Mutating a Minibinder Against a Bacterial Rhodanese Domain

The starting design was an 84-residue helical minibinder directed at a bacterial rhodanese domain-containing protein. All structures and binding outcomes here were computed, not measured.

Target sequence: MSKSLADLVREALTEVREISPEEVRALLDRPDRGGWEIVDVREADEYAAGHVPGARHYPRGFLEVKADLEHAKRDAWLSSGRERPMILYCGGGNRSALAVQALQRMGFTRLLSMAEGWHGWTDRGYPVATPG

Starting binder sequence: MTPAERLDAIFERLGRPYGSADLVRLEVRAFQPHGTGDPEGVFESVERRARALIRSLRSEDRDAAREIKEILDDLRREVREAQQ

The predicted pose of the binder on its target:
């Protein structure tokens, strides 16, 4: 029997820790977000339509390439982030759980995935930012 | 129980807010002692914040302070084992 998305996410959550939208919202009220960076792993049109204030954008599809220590297309900020406290989120929490799992296997040590993702954020009426 | 679950239980039992507790709980929750980065440097940062939290506890909360110290000792042991 092949694994479903739910199976993959359940497996990822045995090693990936989550943070709630309420907890992330509270970080926005702290100086420098309490030292936590927020990373949106959704697609460009989703990010442009609205994202968590201060979130950086790294679409999941190129995440490992951008995070790699040696790849020619690595991103300087992300690839140097193995000790950086970062919260990843997507639309509903599935893609970001898988993304955090992948990055932890690449040596990232301070990652959380936001449960319920962007939908949980907007359902609570929390602040929205747009580029520009 | 994981270290993060142990911390959560402590602060649920105390039943009152401590300003730095939320950040310490998040840092312990996220901490990966077996990472390829600098897990000792990350642990030192977590430890520094946790010790400040311990100093902020009321004197009647000595059991909670001791329990948090035990959690830090367990995390330090995990970091040392990861370096072997």
């Amino acid at each position: 029997m092949s694994k479903s998305l739910a199976d993959l996410v359940r497996e990822a959550l045995t090693e990936v820790r989550e943070i709630s939208p309420e907890e992330v919202r509270a970080l926005l009220d702290r100086p420098d977000r309490g030292g936590w960076e927020i990373v949106d792993v959704r697609e460009a049109d989703e990010y442009a339509a609205g994202h968590v204030p201060g979130a950086r954008h790294y679409p999941r599809g190129f995440l490992e390439v951008k995070a790699d220590l040696e790849h020619a297309k690595r991103d300087a900020w992300l690839s140097s982030g193995r000790e950086r406290p970062m919260i990843l989120y997507c639309g509903g929490g599935n893609r970001s759980a898988l993304a955090v799992q992948a990055l932890q296997r690449m040596g990232f040590t301070r990652l959380l995935s936001m449960a319920e993702g962007w939908h949980g954020w907007t359902d609570r009426g929390y602040p929205v930012a747009t580029p520009g | 129980m994981t270290p993060a679950e142990r911390l959560d239980a402590i602060f649920e039992r105390l039943g009152r807010p401590y300003g730095s507790a939320d950040l310490v709980r998040l840092e312990v929750r996220a901490f990966q002692p077996h990472g390829t980065g600098d897990p000792e440097g990350v642990f030192e940062s977590v430890e520094r914040r946790a010790r400040a939290l311990i100093r902020s506890l009321r004197s009647e909360d000595r059991d909670a302070a001791r329990e948090i110290k035990e959690i830090l000792d367990d995390l330090r042991r995990e970091v040392r084992e990861a370096q072997q």

The binder lay against the target mainly through its second helix. Binder Leu23 rested on target Arg30 and Gly34, binder Leu26 on target Ile19, Leu27 and Trp36, and binder Ala30 on target Trp36, Arg110 and Leu112. Salt bridges joined binder Glu27 to target Arg110 and binder Arg29 to target Glu23. In the following loop, binder Gln32 hydrogen-bonded to target Gln104 and Thr109, while Val42 of the third helix leaned on target Glu83 and Arg110. Each round mutated the baseline, meaning the best binder up to that point.

Round 1. Relative to the baseline, mutating glutamate 27 to valine and threonine 36 to phenylalanine seemed, in the prediction, to strongly disfavor complex formation. No reliable pose emerged. Valine could not keep the salt bridge to target Arg110, and phenylalanine added bulk where the loop had only grazed target Met106, Gly107 and Thr109. Either could have been responsible, and both were discarded.

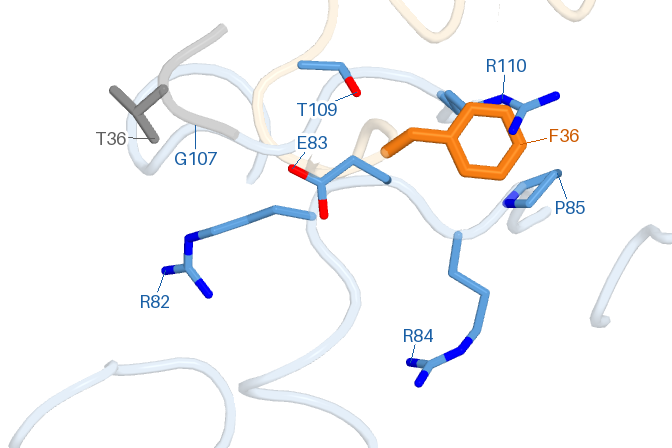
Threonine 36 to phenylalanine, laid onto the earlier pose near target Glu83, Gly107 and Thr109, with the old side chain gray, the new one orange and target residues blue. These views use one predicted model apiece and draw its polar contacts as dashes; the description keeps to bonds found in a majority of the models.

Round 2. Judged against the baseline, phenylalanine 31 to proline with serine 45 to threonine conferred greatly diminished predicted binding, and the pair was dropped. The original residues had only brushed target Thr109 and Arg110, respectively, yet the variant could not be placed with confidence. Proline restricts the backbone and might have distorted the loop, though its effect was not isolated.

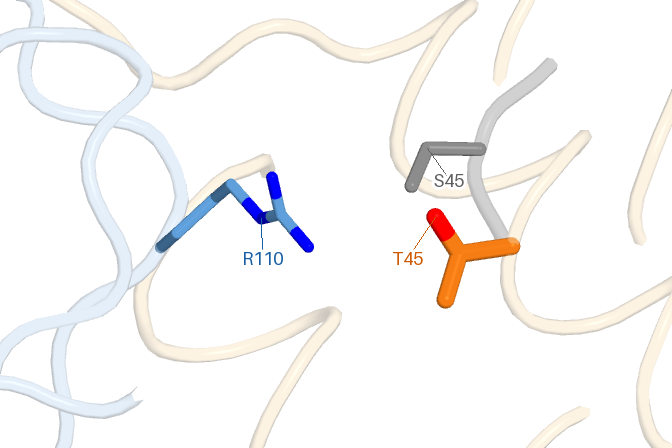
Serine 45 to threonine, superimposed on the earlier pose beside target Arg110.

Round 3. In this binder, aspartate 22 to glutamate with valine 42 to alanine reduced predicted binding. The longer glutamate brought its negative charge close to target Glu23. Alanine gave up the valine's packing on target Glu83 and Arg110 and merely skimmed Thr109. Repulsion and lost packing were both plausible costs, and neither mutation was kept.

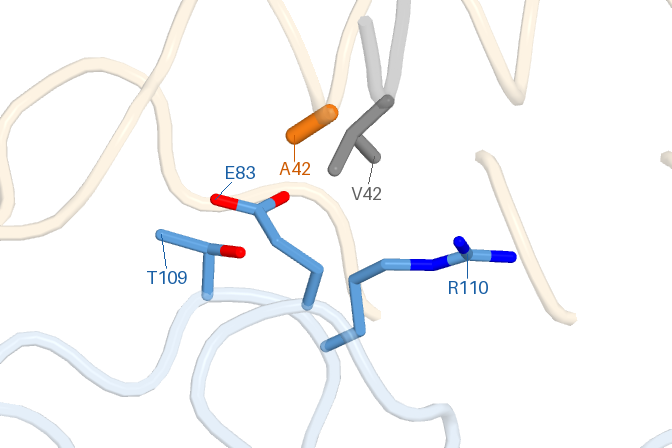
Valine 42 to alanine, with target Glu83, Thr109 and Arg110.

Round 4. Relative to the baseline, aspartate 22 to leucine was predicted to favor complex formation. Aspartate had scarcely reached target Arg30, whereas leucine settled against Glu23, Ala26 and Leu27 of the target helix. Binder Leu26 also gained contact with target Leu112. A nonpolar side chain probably suited this partly hydrophobic surface better than a carboxylate near another acid. The variant became the baseline.

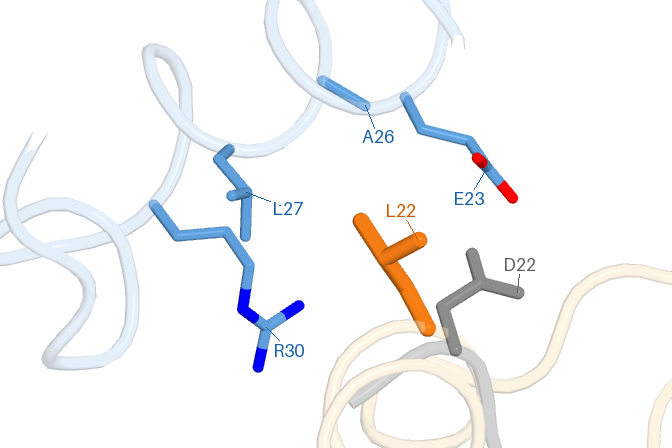
Aspartate 22 to leucine, with target Glu23, Ala26, Leu27 and Arg30.

Round 5. Judged against the new baseline, leucine 23 to tyrosine conferred much weaker predicted binding and was rejected. Leucine had lain against target Arg30 and Gly34, but tyrosine kept only the glycine contact. The rigid ring apparently fitted this surface less well, a reminder that a larger side chain need not make more contact.

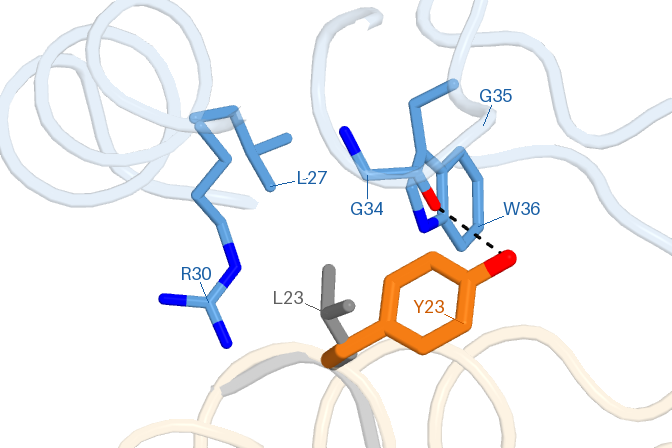
Leucine 23 to tyrosine, with target Leu27, Arg30, Gly34 and Trp36.

Round 6. In this binder, phenylalanine 31 to leucine sharply reduced predicted binding, leaving no dependable pose. The phenylalanine's faint contact with target Thr109 did not explain so large an effect. Its ring may instead have supported the binder's own loop, which would also fit the result with proline. Phenylalanine stayed.

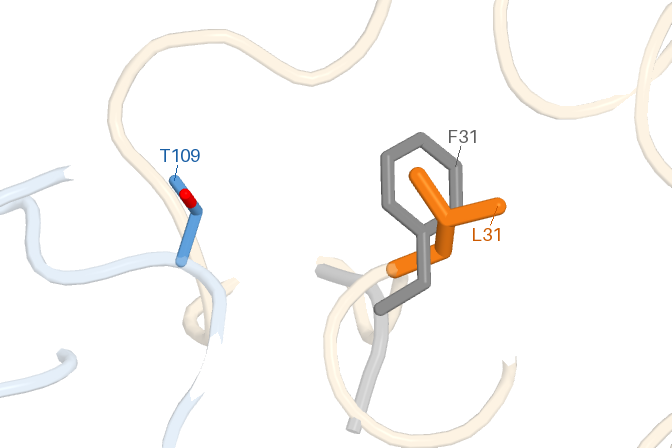
Phenylalanine 31 to leucine, overlaid on the earlier pose near target Thr109.

Round 7. Relative to the baseline, alanine 30 to tryptophan with threonine 36 to serine was computed to strongly disfavor complex formation. The alanine had sat close against target Arg110 and Leu112, and the threonine against Gly107. The variant's placement was uncertain. Crowding by the large indole ring was a likely cause, although the serine could have contributed. Both were set aside.

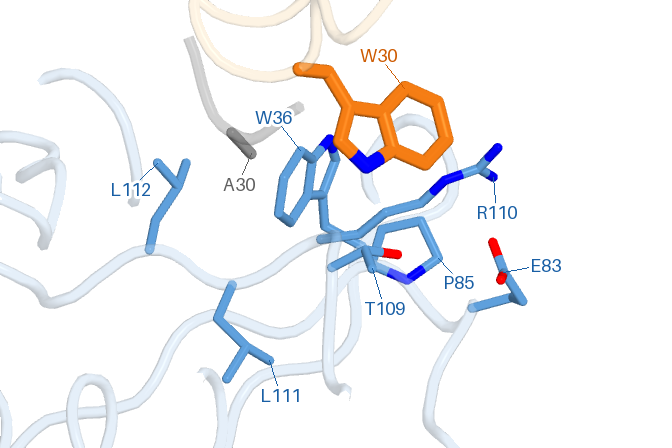
Alanine 30 to tryptophan, with target Trp36, Arg110 and Leu112.

Round 8. Judged against the baseline, isoleucine 10 to valine with valine 46 to isoleucine conferred improved predicted binding. Neither position, in the first and third helices respectively, touched the target consistently before or after, and binder Gln32 even lost its packing on target Gln104. The contacts therefore did not explain the gain, which might have come from packing within the binder. Both mutations joined Leu22 in the baseline.

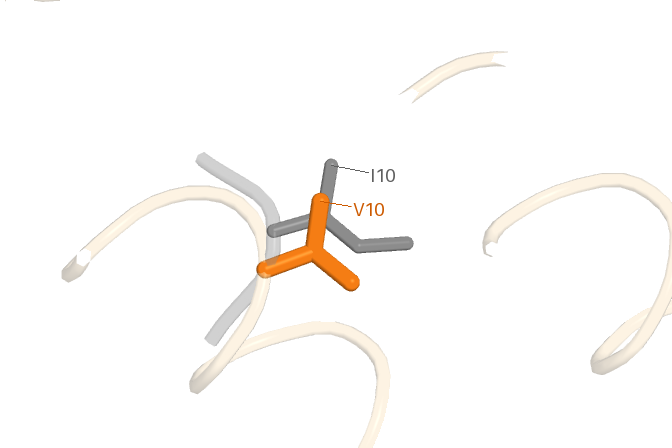
Isoleucine 10 to valine, with no target residue near enough to be drawn.

Round 9. In this binder, arginine 29 to lysine with glutamine 32 to tyrosine greatly reduced predicted binding, and no trustworthy pose remained. The arginine had packed on target Arg17 and Leu112, hydrogen-bonded to the backbone of Glu18 and paired with Glu23. Lysine retains the charge but lacks the broad guanidinium group that can serve several partners. The tyrosine might also have disturbed the loop at target Thr109. Neither was retained.

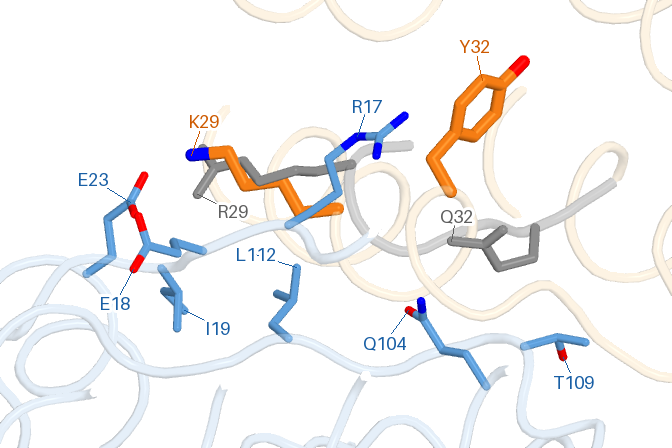
Arginine 29 to lysine and glutamine 32 to tyrosine, laid onto the earlier pose with target Arg17, Glu18, Glu23 and Thr109.

Round 10. Relative to the baseline, leucine 22 to tyrosine with glutamate 27 to aspartate was expected to disfavor complex formation. Tyrosine hydrogen-bonded to the backbone of target Glu23 and still packed on that helix, but lost Arg30. Aspartate preserved the salt bridge to target Arg110. Elsewhere, binder Leu26 left target Leu112 and binder Asp38 came near the like-charged target Glu83. The pair may have shifted the binder unfavorably, and it was dropped.

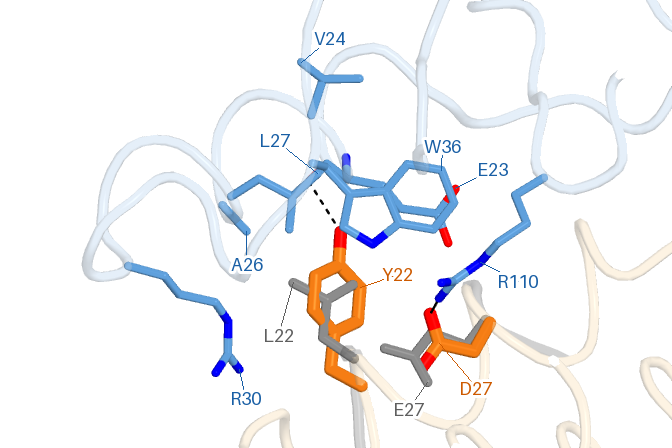
Leucine 22 to tyrosine and glutamate 27 to aspartate, with target Glu23, Ala26, Leu27, Arg30 and Arg110.

Round 11. Judged against the baseline, leucine 23 to serine conferred diminished predicted binding. Serine hydrogen-bonded to the backbone of target Gly34 but, like tyrosine, lost Arg30. Binder Glu27 gained contact with target Trp36 as binder Ala30 lost it, and binder Gln32 lost its backbone bond to target Thr109. The new hydrogen bond apparently could not replace the leucine's packing, so leucine remained.

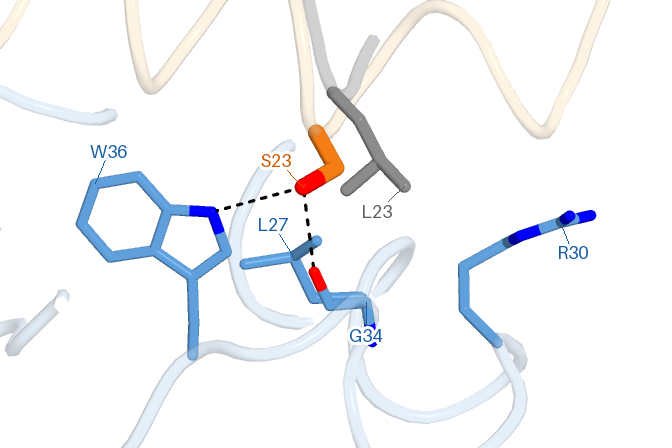
Leucine 23 to serine, with target Arg30, Gly34 and Trp36.

Round 12. In this binder, glutamine 32 to arginine did not appreciably alter predicted binding. Arginine kept both the packing and the backbone-to-backbone hydrogen bond with target Thr109, a bond that needs no particular side chain. A new salt bridge between binder Arg25 and target Glu23 brought no evident net gain. The baseline kept glutamine.

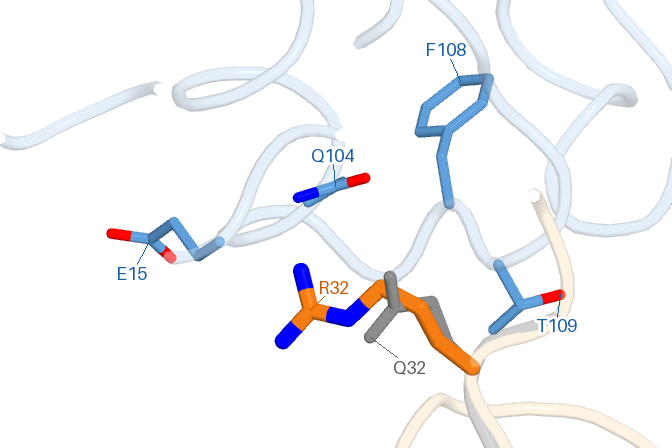
Glutamine 32 to arginine, with target Glu15, Gln104 and Thr109.

Round 13. Relative to the baseline, leucine 23 to alanine with aspartate 38 to tyrosine was predicted to strongly disfavor complex formation. Alanine lost target Arg30 and only grazed Gly34 and Trp36, while tyrosine lacked the aspartate's backbone hydrogen bond to target Glu83. Binder Ala30 lost target Trp36, and binder Gln32 moved from target Thr109 to Arg17. The interface seemed to have loosened at both ends, and both mutations were discarded.

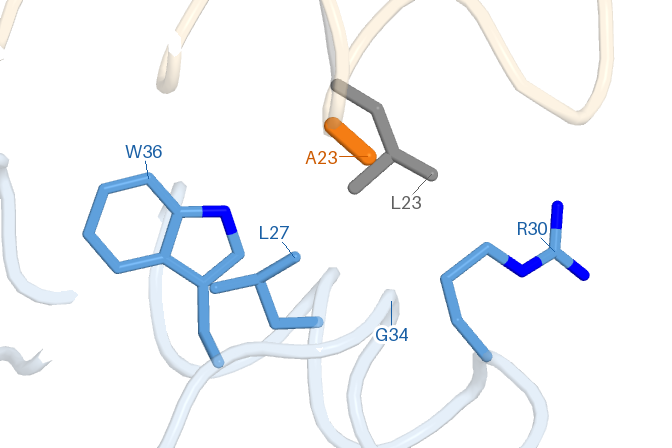
Leucine 23 to alanine, with target Arg30, Gly34 and Trp36.

Round 14. Judged against the baseline, phenylalanine 31 to methionine with threonine 36 to aspartate conferred far poorer predicted binding, without a credible pose. Both original residues had touched the target only lightly, around Thr109. Losing the ring might again have unsettled the loop, or the aspartate might have been repelled by nearby target Glu83. The baseline stood.

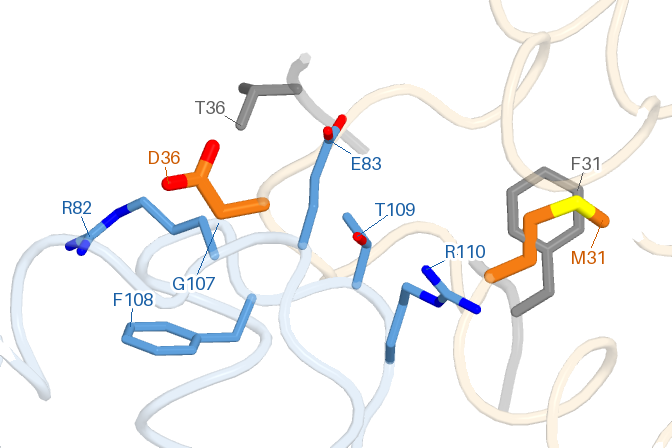
Phenylalanine 31 to methionine and threonine 36 to aspartate, overlaid on the earlier pose near target Glu83, Gly107 and Thr109.

Round 15. In this binder, valine 42 to serine markedly reduced predicted binding and left the pose unresolved. Valine had packed on target Arg110, whose side chain offers a hydrocarbon stem as well as a charge. Serine, like the alanine tried earlier, was probably too small to supply that packing, and it was also polar. Valine was retained.

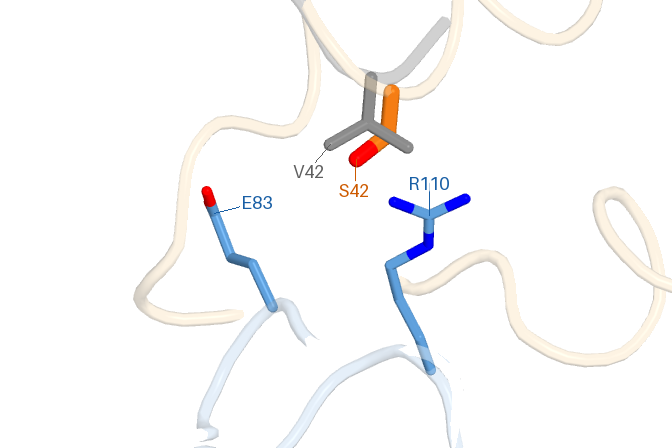
Valine 42 to serine, superimposed on the earlier pose with target Glu83 and Arg110.

Round 16. Relative to the baseline, leucine 22 to tyrosine with leucine 23 to phenylalanine seemed, by computation, to strongly disfavor complex formation. Between them, the leucines had covered target Glu23, Ala26, Leu27, Arg30 and Gly34. The aromatic pair gave no convincing pose, perhaps because rigid rings could not follow that contour. Their separate effects were unknown, and neither was kept.

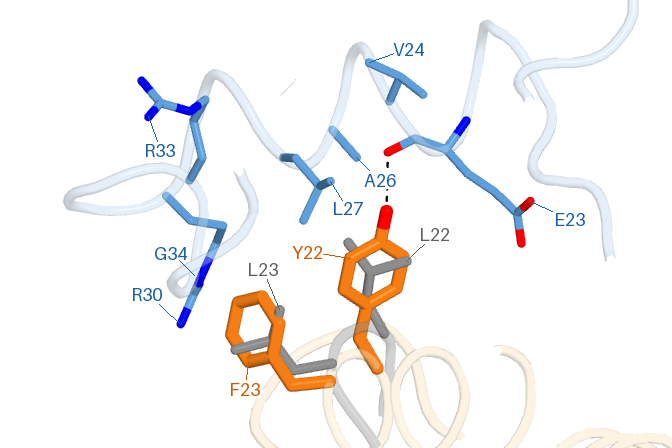
Leucine 22 to tyrosine and leucine 23 to phenylalanine, laid onto the earlier pose with target Glu23, Leu27, Arg30 and Gly34.

Round 17. Judged against the baseline, aspartate 38 to asparagine conferred essentially no change in predicted binding. The backbone hydrogen bond to target Glu83 survived, suggesting that this loop position did not need its negative charge. With no clear advantage, asparagine was not adopted.

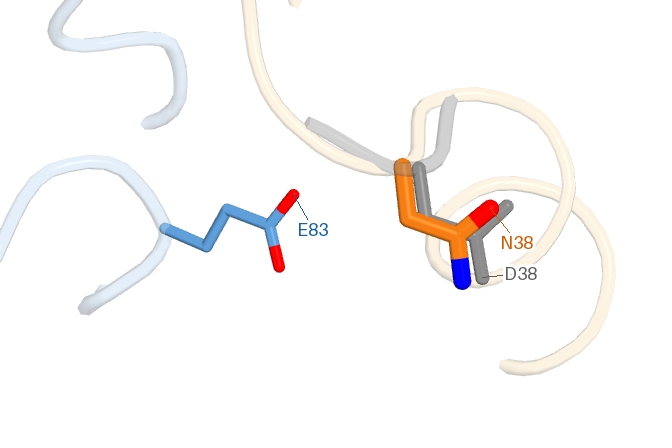
Aspartate 38 to asparagine, beside target Glu83.

Round 18. In this binder, leucine 26 to tyrosine severely reduced predicted binding and was rejected. Tyrosine still packed on target Ile19, Leu27 and Trp36, and it reached Glu23 and hydrogen-bonded to its backbone. However, it lost target Leu112, while binder Leu22 lost target Glu23 and Leu27. The ring probably fitted the hydrophobic pocket poorly and displaced its neighbor.

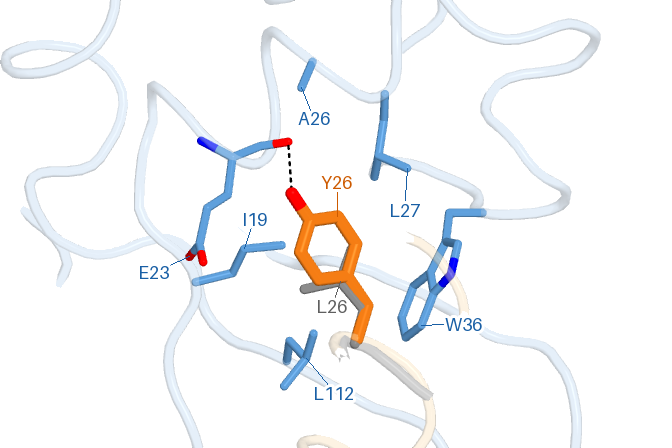
Leucine 26 to tyrosine, with target Ile19, Glu23, Leu27, Trp36 and Leu112.

Round 19. Relative to the baseline, leucine 26 to histidine was predicted to strongly disfavor complex formation, and no reliable pose was found. Leucine had nestled among target Ile19, Leu27, Trp36 and Leu112. Histidine, like tyrosine, presents a flat ring with polar atoms, which likely suited these nonpolar surroundings badly. Leucine was kept.

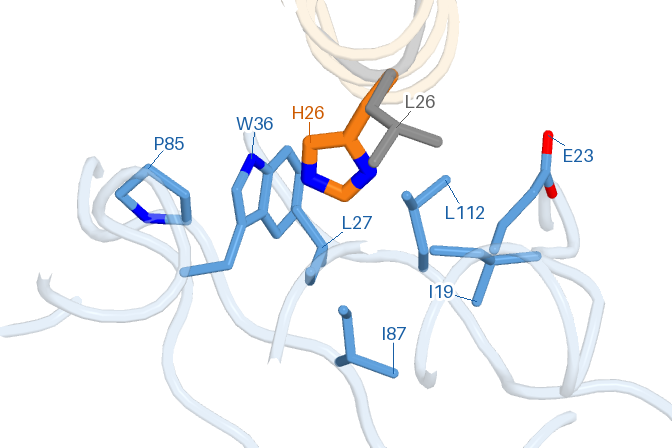
Leucine 26 to histidine, overlaid on the earlier pose with target Ile19, Leu27, Trp36 and Leu112.

The best design overall was the baseline established in round 8, carrying aspartate 22 to leucine, isoleucine 10 to valine and valine 46 to isoleucine. Its interface was modelled with confidence, and its predicted binding was far better than that of the starting design.

Final binder sequence: MTPAERLDAVFERLGRPYGSALLVRLEVRAFQPHGTGDPEGVFESIERRARALIRSLRSEDRDAAREIKEILDDLRREVREAQQ

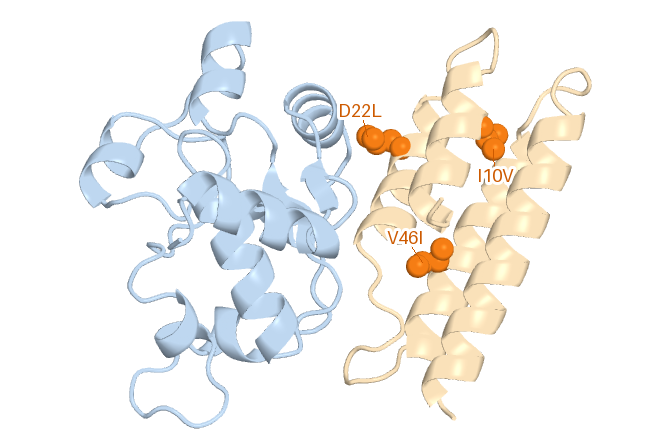
The final complex, with the target pale blue, the binder pale orange and the side chains that differ from the start as orange spheres.

Against this target, the predictions favored aliphatic packing from the second helix: binder Leu26 among target Ile19, Leu27, Trp36 and Leu112, binder Leu22 along the target helix, and binder Leu23 on target Arg30 and Gly34. They also favored binder Val42 against target Arg110, and Phe31 in the loop despite its slight contact. Val10 and Ile46 helped as a pair, away from the interface.

Paired mutations gave less certain support for keeping binder Ala30 small, and for retaining binder Glu27 opposite target Arg110 and binder Arg29 opposite target Glu23. Binder positions 32 and 38, which made backbone hydrogen bonds, tolerated arginine and asparagine, respectively. The predictions argued against tyrosine or histidine at binder position 26, tyrosine or serine at 23, an acid at 22 and a small polar residue at 42. A new hydrogen bond did not appear to repay the loss of well-fitted nonpolar packing.